The target is a site-specific integrase from Streptosporangiaceae, possibly a single domain of it.

Target sequence: MRGVRSPEVTAKIARHLQRFATWLADGLGHDRLSAVTPREVAAWRDHLAAAGNRGRDRRAAPMAAATVNNHLAHVSALFTWITAHAPDGLLRHGDPTKRVTLLPLAAP

Starting minibinder sequence: MRFRVTGEVRTIFDERRGRPRRVYVLTFYSEDEETGEVRSERVVFPDLDEEIRRALKEFMERVLRGES

Computed backbone of the complex, before any changes:
């Protein structure tokens, strides 16, 4: 959902980005989005798939692949934006999401 | 509907550690022009590099405005 009348969608996107930034800070010991590598984005994907719903609720069902991929899409949108509009060289590894494979969504 | 995003670095008290820490706060405002109701949503990030903070805020402004 995109539009000038959807603050809930906007906040959701921001919260997905916040989860990623917080995970970098807490789990990997850095908060430098400028230094994120493709390996770290892949690790985020795998972390969400394994434990994304289980932060404070250990009994939660695993996060669906489509939901994991949606989190990755929002992270990718941010990095795509940065690549297009921020000064050259801000991202040490370029857009780190370009080479990260999404989780498969099985066809029936 | 009128939309605005603000971004600010704030020092907040970290009660678990008993000391201040810096965070980056994005606040999303919306006003319903028919009712005059103002809503806000706040998302608190870790402290980020200045250039990343700027880029993040600009990205969120675009998202809020429907990619205009």
């Amino acid at each position: 959902m995109r539009g000038v009348r959807s603050p809930e969608v906007t906040a959701k996107i921001a919260r997905h980005l916040q989860r990623f930034a917080t995970w970098l800070a807490d789990g990997l010991g850095h908060d430098r989005l400028s230094a994120v590598t493709p390996r770290e984005v892949a690790a985020w994907r795998d972390h969400l798939a394994a434990a994304g719903n289980r932060g404070r609720d250990r009994r939660a069902a695993p996060m669906a692949a489509a939901t994991v991929n949606n989190h990755l899409a929002h992270v990718s949108a941010l990095f795509t934006w940065i690549t297009a509009h921020a000064p050259d060289g801000l991202l040490r590894h370029g857009d780190p999401t370009k080479r990260v494979t999404l989780l498969p969504l099985a066809a029936p | 509907m009128r939309f605005r995003v603000t971004g600010e670095v704030r020092t907040i008290f970290d009660e678990r550690r008993g000391r201040p820490r810096r965070v980056y706060v994005l606040t999303f405002y919306s006003e319903d022009e028919e009712t005059g109701e103002v809503r806000s949503e706040r998302v608190v990030f870790p402290d980020l590099d200045e250039e990343i903070r700027r880029a993040l805020k600009e990205f969120m402004e675009r998202v809020l405005r429907g990619e205009s």

All structures and binding outcomes here were predicted by a model, and none was measured in an assay.

The first step made the mutation F59Y in the binder's helix, where Phe59 lay against target Leu17, Ala77, Leu78 and Trp81. The model suggested that F59Y enhanced recognition of the target, and this design became the template. Tyr59 kept the same partners, so the contacts did not explain what its hydroxyl added.

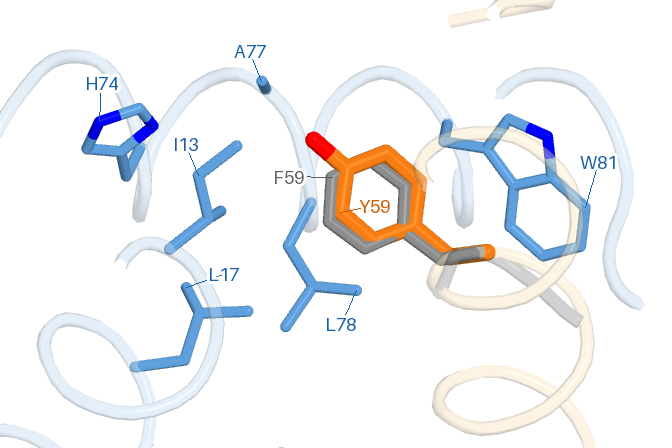
F59Y beside target Leu17, Ala77, Leu78 and Trp81, with the old side chain gray, the new one orange and target residues blue. These views use one predicted model apiece and draw its polar contacts as dashes; the text goes by what most predictions agree on, which may be fewer bonds.

Step 2 combined R17A, V43I and E58R. The binder's loop residue Arg17 had formed a salt bridge with target Asp26, its third-strand Val43 had touched target Ala11, Ala14, Arg15 and Gln18, and its helical Glu58 had met target Trp81. Predicted affinity was severely compromised, and the template stayed. Arg58 still met Trp81, but Ala17 gave up the salt bridge and Ile43 traded target Ala11 and Arg15 for Leu17. Either disruption could have contributed.

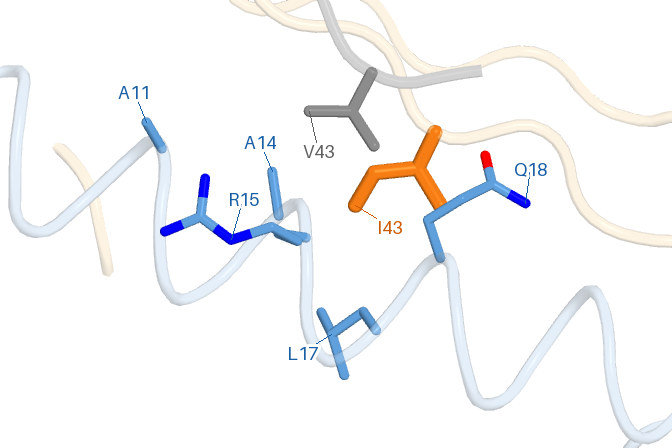
V43I with target Ala11, Ala14, Arg15, Leu17 and Gln18.

Step 3 introduced S30Q, R42T and D47L. On the binder's strands, Ser30 had rested on target Pro7 and Arg42 had grazed target Arg15, while the loop residue Asp47 had grazed target Asp31. The complex was predicted to form more readily, and all three mutations entered the template. Their own contacts hardly changed, but binder Pro46 and the Leu48 backbone now engaged Asp31. Removing like charges near Arg15 and Asp31 may have eased repulsion.

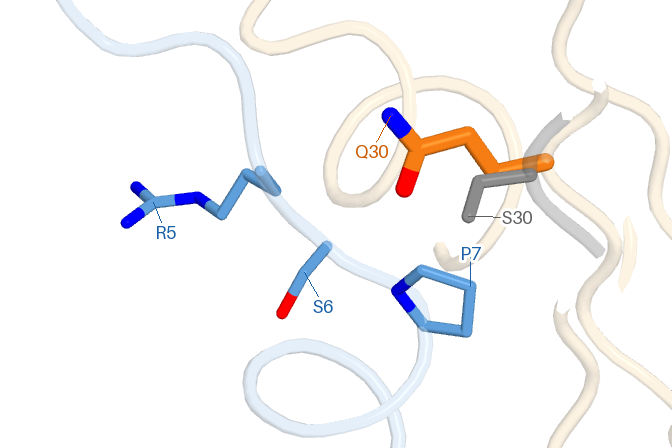
S30Q near target Arg5, Ser6 and Pro7.

Step 4 tried F28I, A55L and S68V. Binder Phe28, on the second strand, had covered target Pro7, Thr10, Ala11 and Ala14. Helical Ala55 had only brushed target Trp81 and Ile82, and terminal Ser68 had no lasting partner. Computed binding showed little change, so the template was kept. Ile28 lost target Ala14, whereas Leu55 reached target Ile82, His85 and Ala86, and Val68 met target Arg5 and Trp81. Gains and losses may have cancelled.

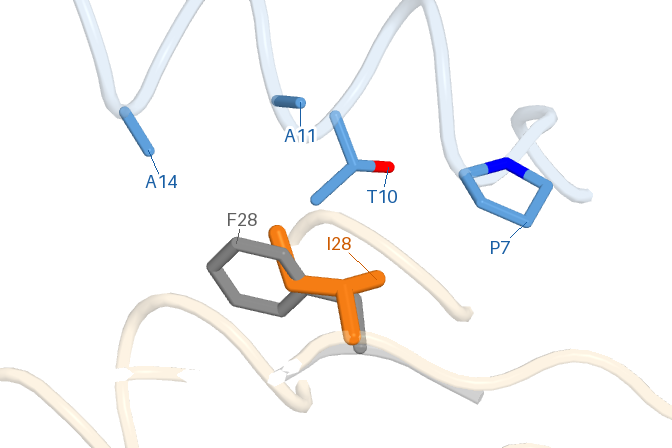
F28I with target Pro7, Thr10, Ala11 and Ala14.

Step 5 made F28I alone, again replacing the ring over target Pro7, Thr10, Ala11 and Ala14. The prediction was that it impaired binding, and it was dropped. Ile28 held only Thr10 and Ala11, and binder Glu41 and Val43 also lost contacts. This patch of small side chains apparently needed a broad ring to cover it, which suggested that A55L and S68V together had offset a real cost in step 4.

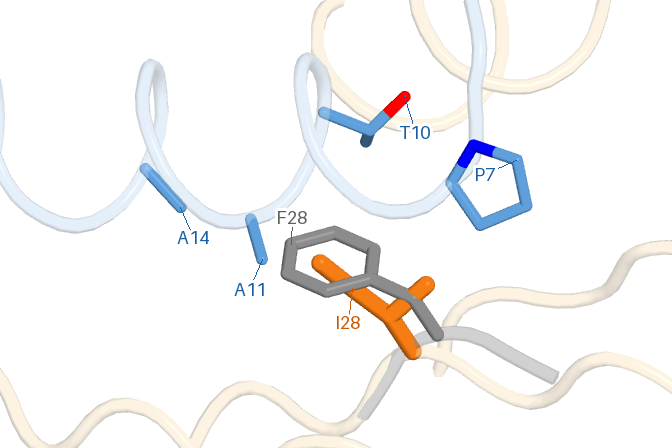
F28I as a single mutation, beside target Pro7, Thr10, Ala11 and Ala14.

Step 6 brought in P46M, A55I and Y59F. Binder Pro46, ending the third strand, had sat against target Ala21, Ala25 and Asp31. Ala55 had skimmed target Trp81 and Ile82, and Tyr59 had occupied the patch around target Leu78. Relative to the template, this design was expected to bind far worse and was discarded. Ile55 reached target Ile82 and Ala86, but Met46 and the binder's Leu48 backbone both let go of Asp31. Losing proline's rigidity may have loosened the loop, on top of undoing the gain from step 1.

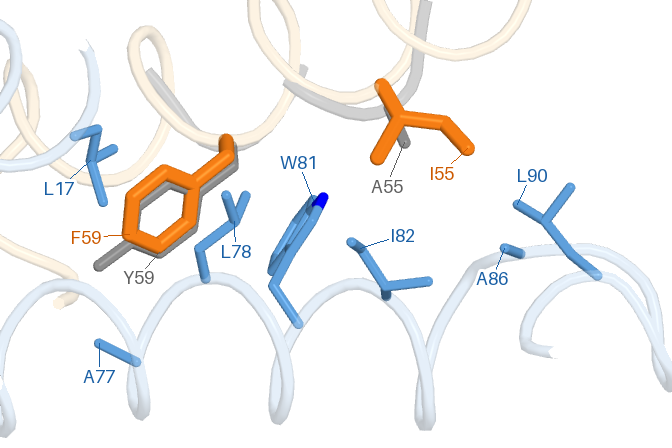
Y59F and A55I with target Leu17, Ala77, Leu78, Trp81, Ile82 and Ala86.

Step 7 applied R39K, V44I and Y59H. Binder Arg39, on the third strand, had paired with target Glu8, the Val44 backbone had hydrogen-bonded to target Gln18, and Tyr59 had spanned target Leu17, Ala77, Leu78 and Trp81. The model indicated that these mutations hindered recognition, and none was kept. Ile44 preserved its bond, but Lys39 made no salt bridge and the smaller, more polar His59 fell short of Leu17. Both losses were plausible causes.

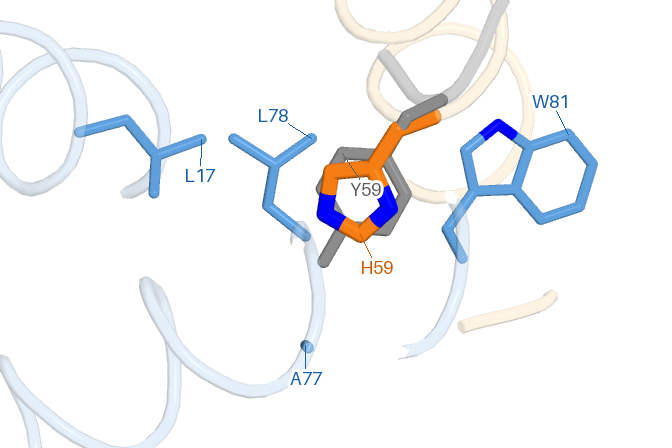
Y59H with target Leu17, Ala77, Leu78 and Trp81.

Step 8 combined F3K, Y59L and L64E. Binder Phe3, on the first strand, had brushed target Arg5, Tyr59 had covered its usual patch, and helical Leu64 had leaned on target Thr10. Modelled affinity was compromised, leaving the template in place. Lys3 found no partner, Glu64 scarcely reached Thr10, and Leu59 kept only target Leu78 and Trp81. Reduced nonpolar packing was a likely reason.

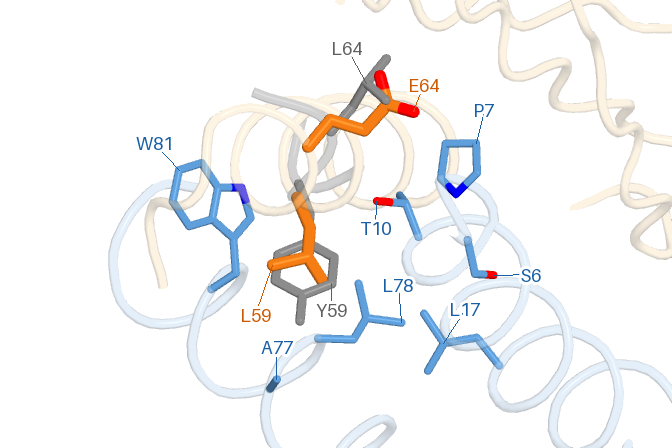
Y59L and L64E with target Thr10, Leu17, Ala77, Leu78 and Trp81.

Step 9 made A55L, E61L and S68V. Binder Ala55 had been in marginal contact with target Trp81 and Ile82, while helical Glu61 and terminal Ser68 had no steady partners. With these mutations the complex was expected to form more readily, and the design became the template. Leu55 settled against target Ile82, His85 and Ala86, and its backbone hydrogen-bonded to Trp81. The Val68 backbone bonded to target Arg5, and Leu61 stayed out of contact. Leucine plausibly filled space that alanine had left empty, though its share was not isolated.

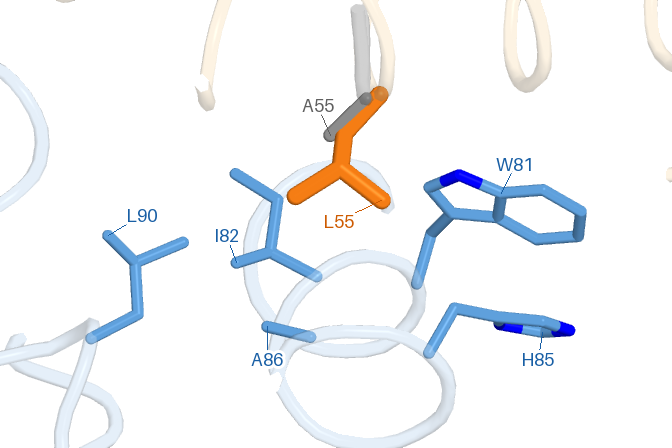
A55L with target Trp81, Ile82, His85, Ala86 and Leu90.

Step 10 introduced M1V, E41K and L64E. The binder's first residue, Met1, had touched target Arg2, and Leu64 had touched target Pro7 and Thr10. Glu41, on the third strand, had lain along target Pro7, Glu8 and Ala11 and formed a salt bridge with Arg15. Computed binding decreased, and the mutations were dropped. Val1 lost Arg2, and Glu64 lost Pro7 while gaining a backbone bond to target Arg5. Lys41 kept its packing but replaced the salt bridge with a like charge, a likely penalty.

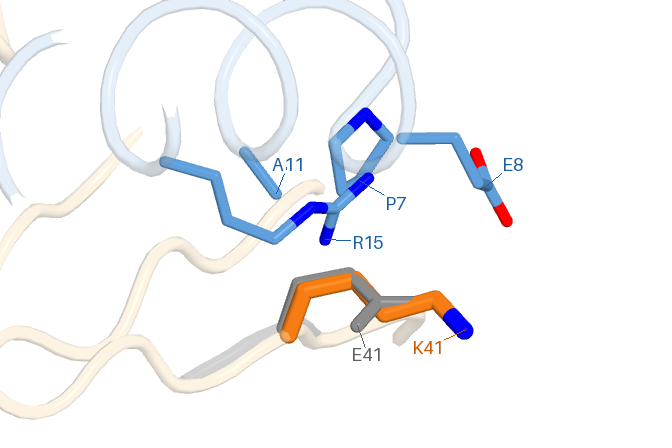
E41K with target Pro7, Glu8, Ala11 and Arg15.

Step 11 made D49E in the loop before the binder's helix. Asp49 had formed a salt bridge with target Arg32 and hydrogen bonds to target Ser34 and the Leu33 backbone. The mutation was predicted to make no real difference to binding and was not adopted. Glu49 kept these interactions and added a bond to the Ser34 backbone, while nearby loop contacts slipped. Either acid seemed to suit the site.

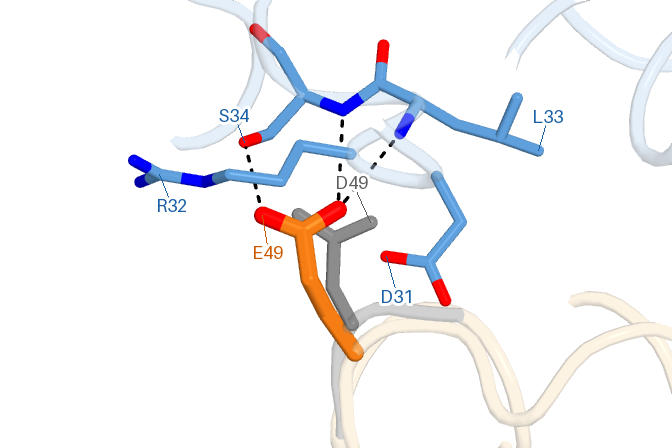
D49E with target Asp31, Arg32, Leu33 and Ser34.

Step 12 tested L64A, shortening the binder side chain that had rested on target Pro7 and Thr10. Compared with the template, which was retained, it was expected to bind about the same. Ala64 lost Pro7 but still touched Thr10, and its backbone bonded to that of target Arg5. Bulk here appeared dispensable.

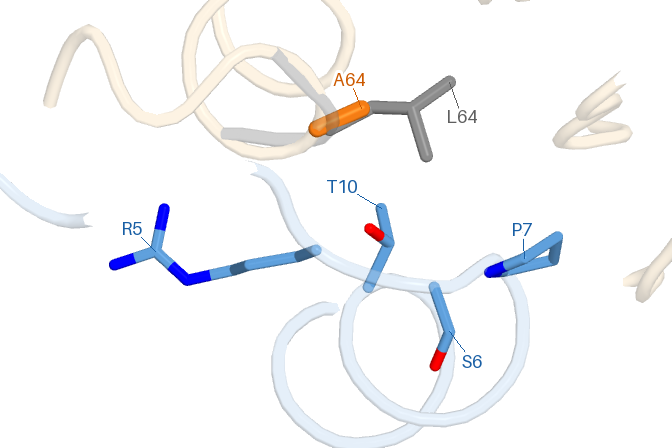
L64A with target Arg5, Ser6, Pro7 and Thr10.

Step 13 tried R39Q, L56E and E58M. Binder Arg39 had by then rested on target Pro7, while in the helix Leu56 had contacted target Leu78 and Glu58 had contacted target Trp81. The model suggested that recognition was greatly hindered, and the template stood. Gln39 still touched Pro7, but Glu56 had no stable contact, Met58 shifted to target Ala86 and Pro87, and binder Glu41 lost its salt bridge. A charge facing the hydrophobic Leu78 may have disturbed the whole fit.

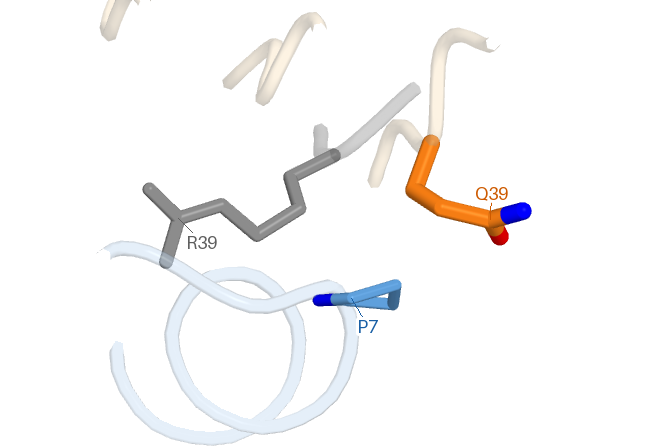
R39Q beside target Pro7, with the old binder laid onto the new pose.

Step 14 combined D32Q, Y59V and V63S. Binder Asp32, on the second strand, had paired with target Arg2, Tyr59 had stretched from target Leu17 to Trp81, and the backbone of helical Val63 had bonded to target Arg5. Predicted affinity was compromised, so nothing was carried forward. Gln32 lost the salt bridge, Ser63 made only glancing contacts, and Val59 reached Trp81 alone. As with histidine and leucine, a smaller residue at 59 seemed unable to span the patch.

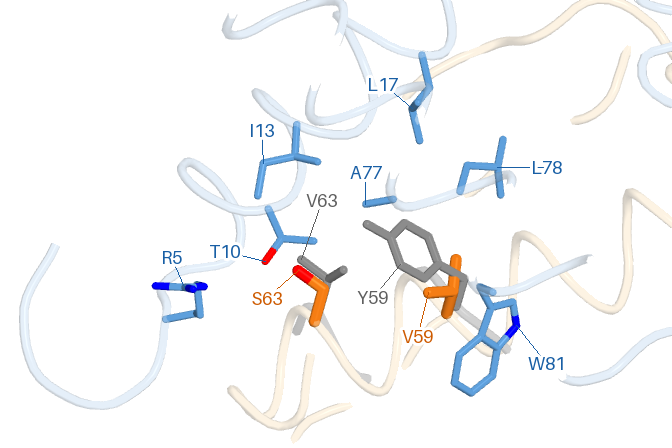
Y59V and V63S with target Arg5, Thr10, Ile13, Leu17, Ala77, Leu78 and Trp81.

Step 15 made L48N. This binder loop residue had lain against target Leu33, with its backbone bonded to target Asp31. In the model the complex formed less readily, and the mutation was rejected. Asn48 made backbone hydrogen bonds with target Asp31 and Arg32 but left Leu33, and its neighbours rearranged. The polar contacts apparently could not replace leucine's hydrophobic packing.

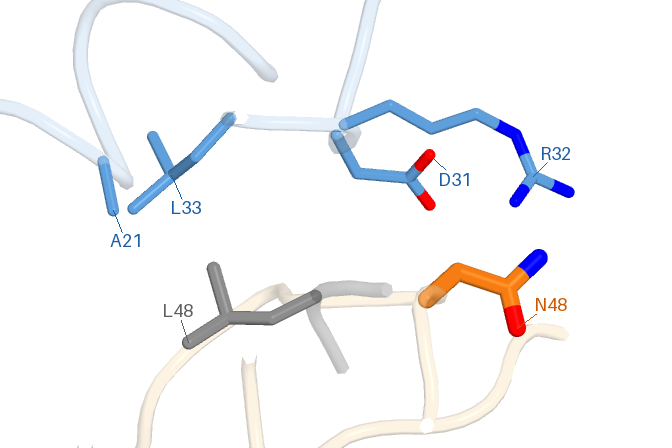
L48N with target Ala21, Asp31, Arg32 and Leu33.

Step 16 made V44I alone, at a binder strand position whose backbone had hydrogen-bonded to target Gln18. Computed binding was essentially unchanged, as was the template. Ile44 kept the bond, which presumably depended little on the side chain. This pointed to the other two mutations as the source of the loss in step 7.

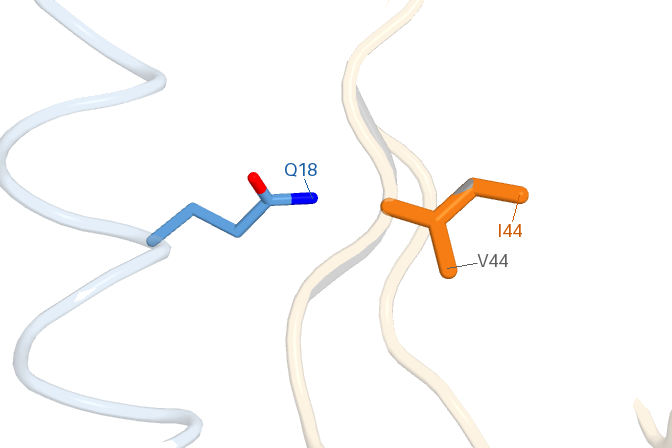
V44I beside target Gln18.

Step 17 introduced F28T, L47H and M60H. Binder Phe28 had covered target Pro7, Thr10, Ala11 and Ala14, the Leu47 backbone had bonded to target Asp31, and helical Met60 had touched Thr10 and Ala14. The mutations were predicted to impair binding severely and were discarded. Thr28 lost all steady contact, and both histidines only grazed the target. Stripping two hydrophobic residues from the same patch probably mattered, in line with step 5.

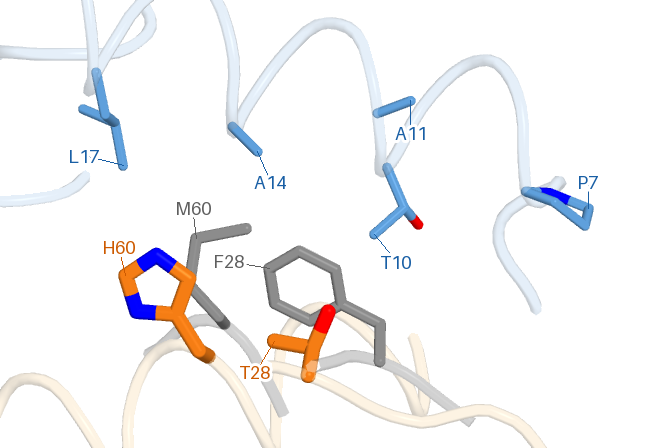
F28T and M60H with target Pro7, Thr10, Ala11, Ala14 and Leu17.

The best design was the template from step 9, carrying S30Q, R42T, D47L, A55L, F59Y, E61L and S68V. It was predicted to bind far better than the starting design, with a confidently modelled interface.

Final sequence: MRFRVTGEVRTIFDERRGRPRRVYVLTFYQEDEETGEVRSETVVFPLLDEEIRRLLKEYMLRVLRGEV

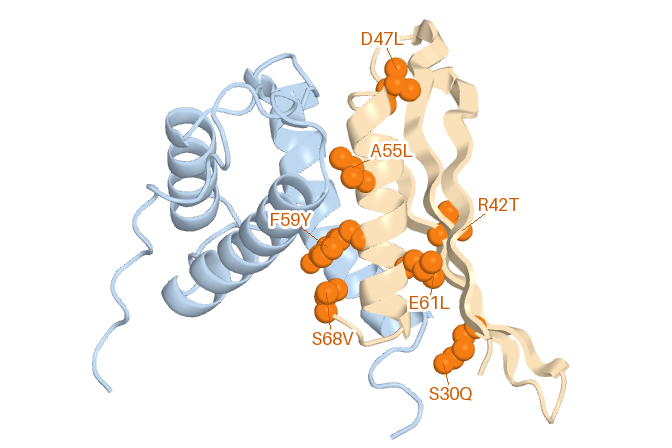
The final complex, with the target pale blue, the binder pale orange and side chains that differ from the start as orange spheres.

Overall, the predictions favored broad, largely hydrophobic coverage of the target's helices. The clearest preferences were binder Phe28 over target Pro7 to Ala14, Tyr59 across target Leu17, Ala77, Leu78 and Trp81, and Leu48 on target Leu33. Evidence from combined mutations also supported binder Leu55 near target Ile82 and His85, Leu56 on target Leu78, Met60 on target Thr10 and Ala14, and Pro46 ahead of the loop.

Around this core, the favored designs offered complementary charges: binder Glu41 to target Arg15, Asp32 to target Arg2, Arg17 to target Asp26, and either acid at 49 to target Arg32. Binder position 44 tolerated isoleucine, and 64 tolerated alanine. The changes to avoid, by these predictions, were shrinking the rings at 28 and 59, placing polar or charged residues on the hydrophobic patches, and removing or reversing the paired charges.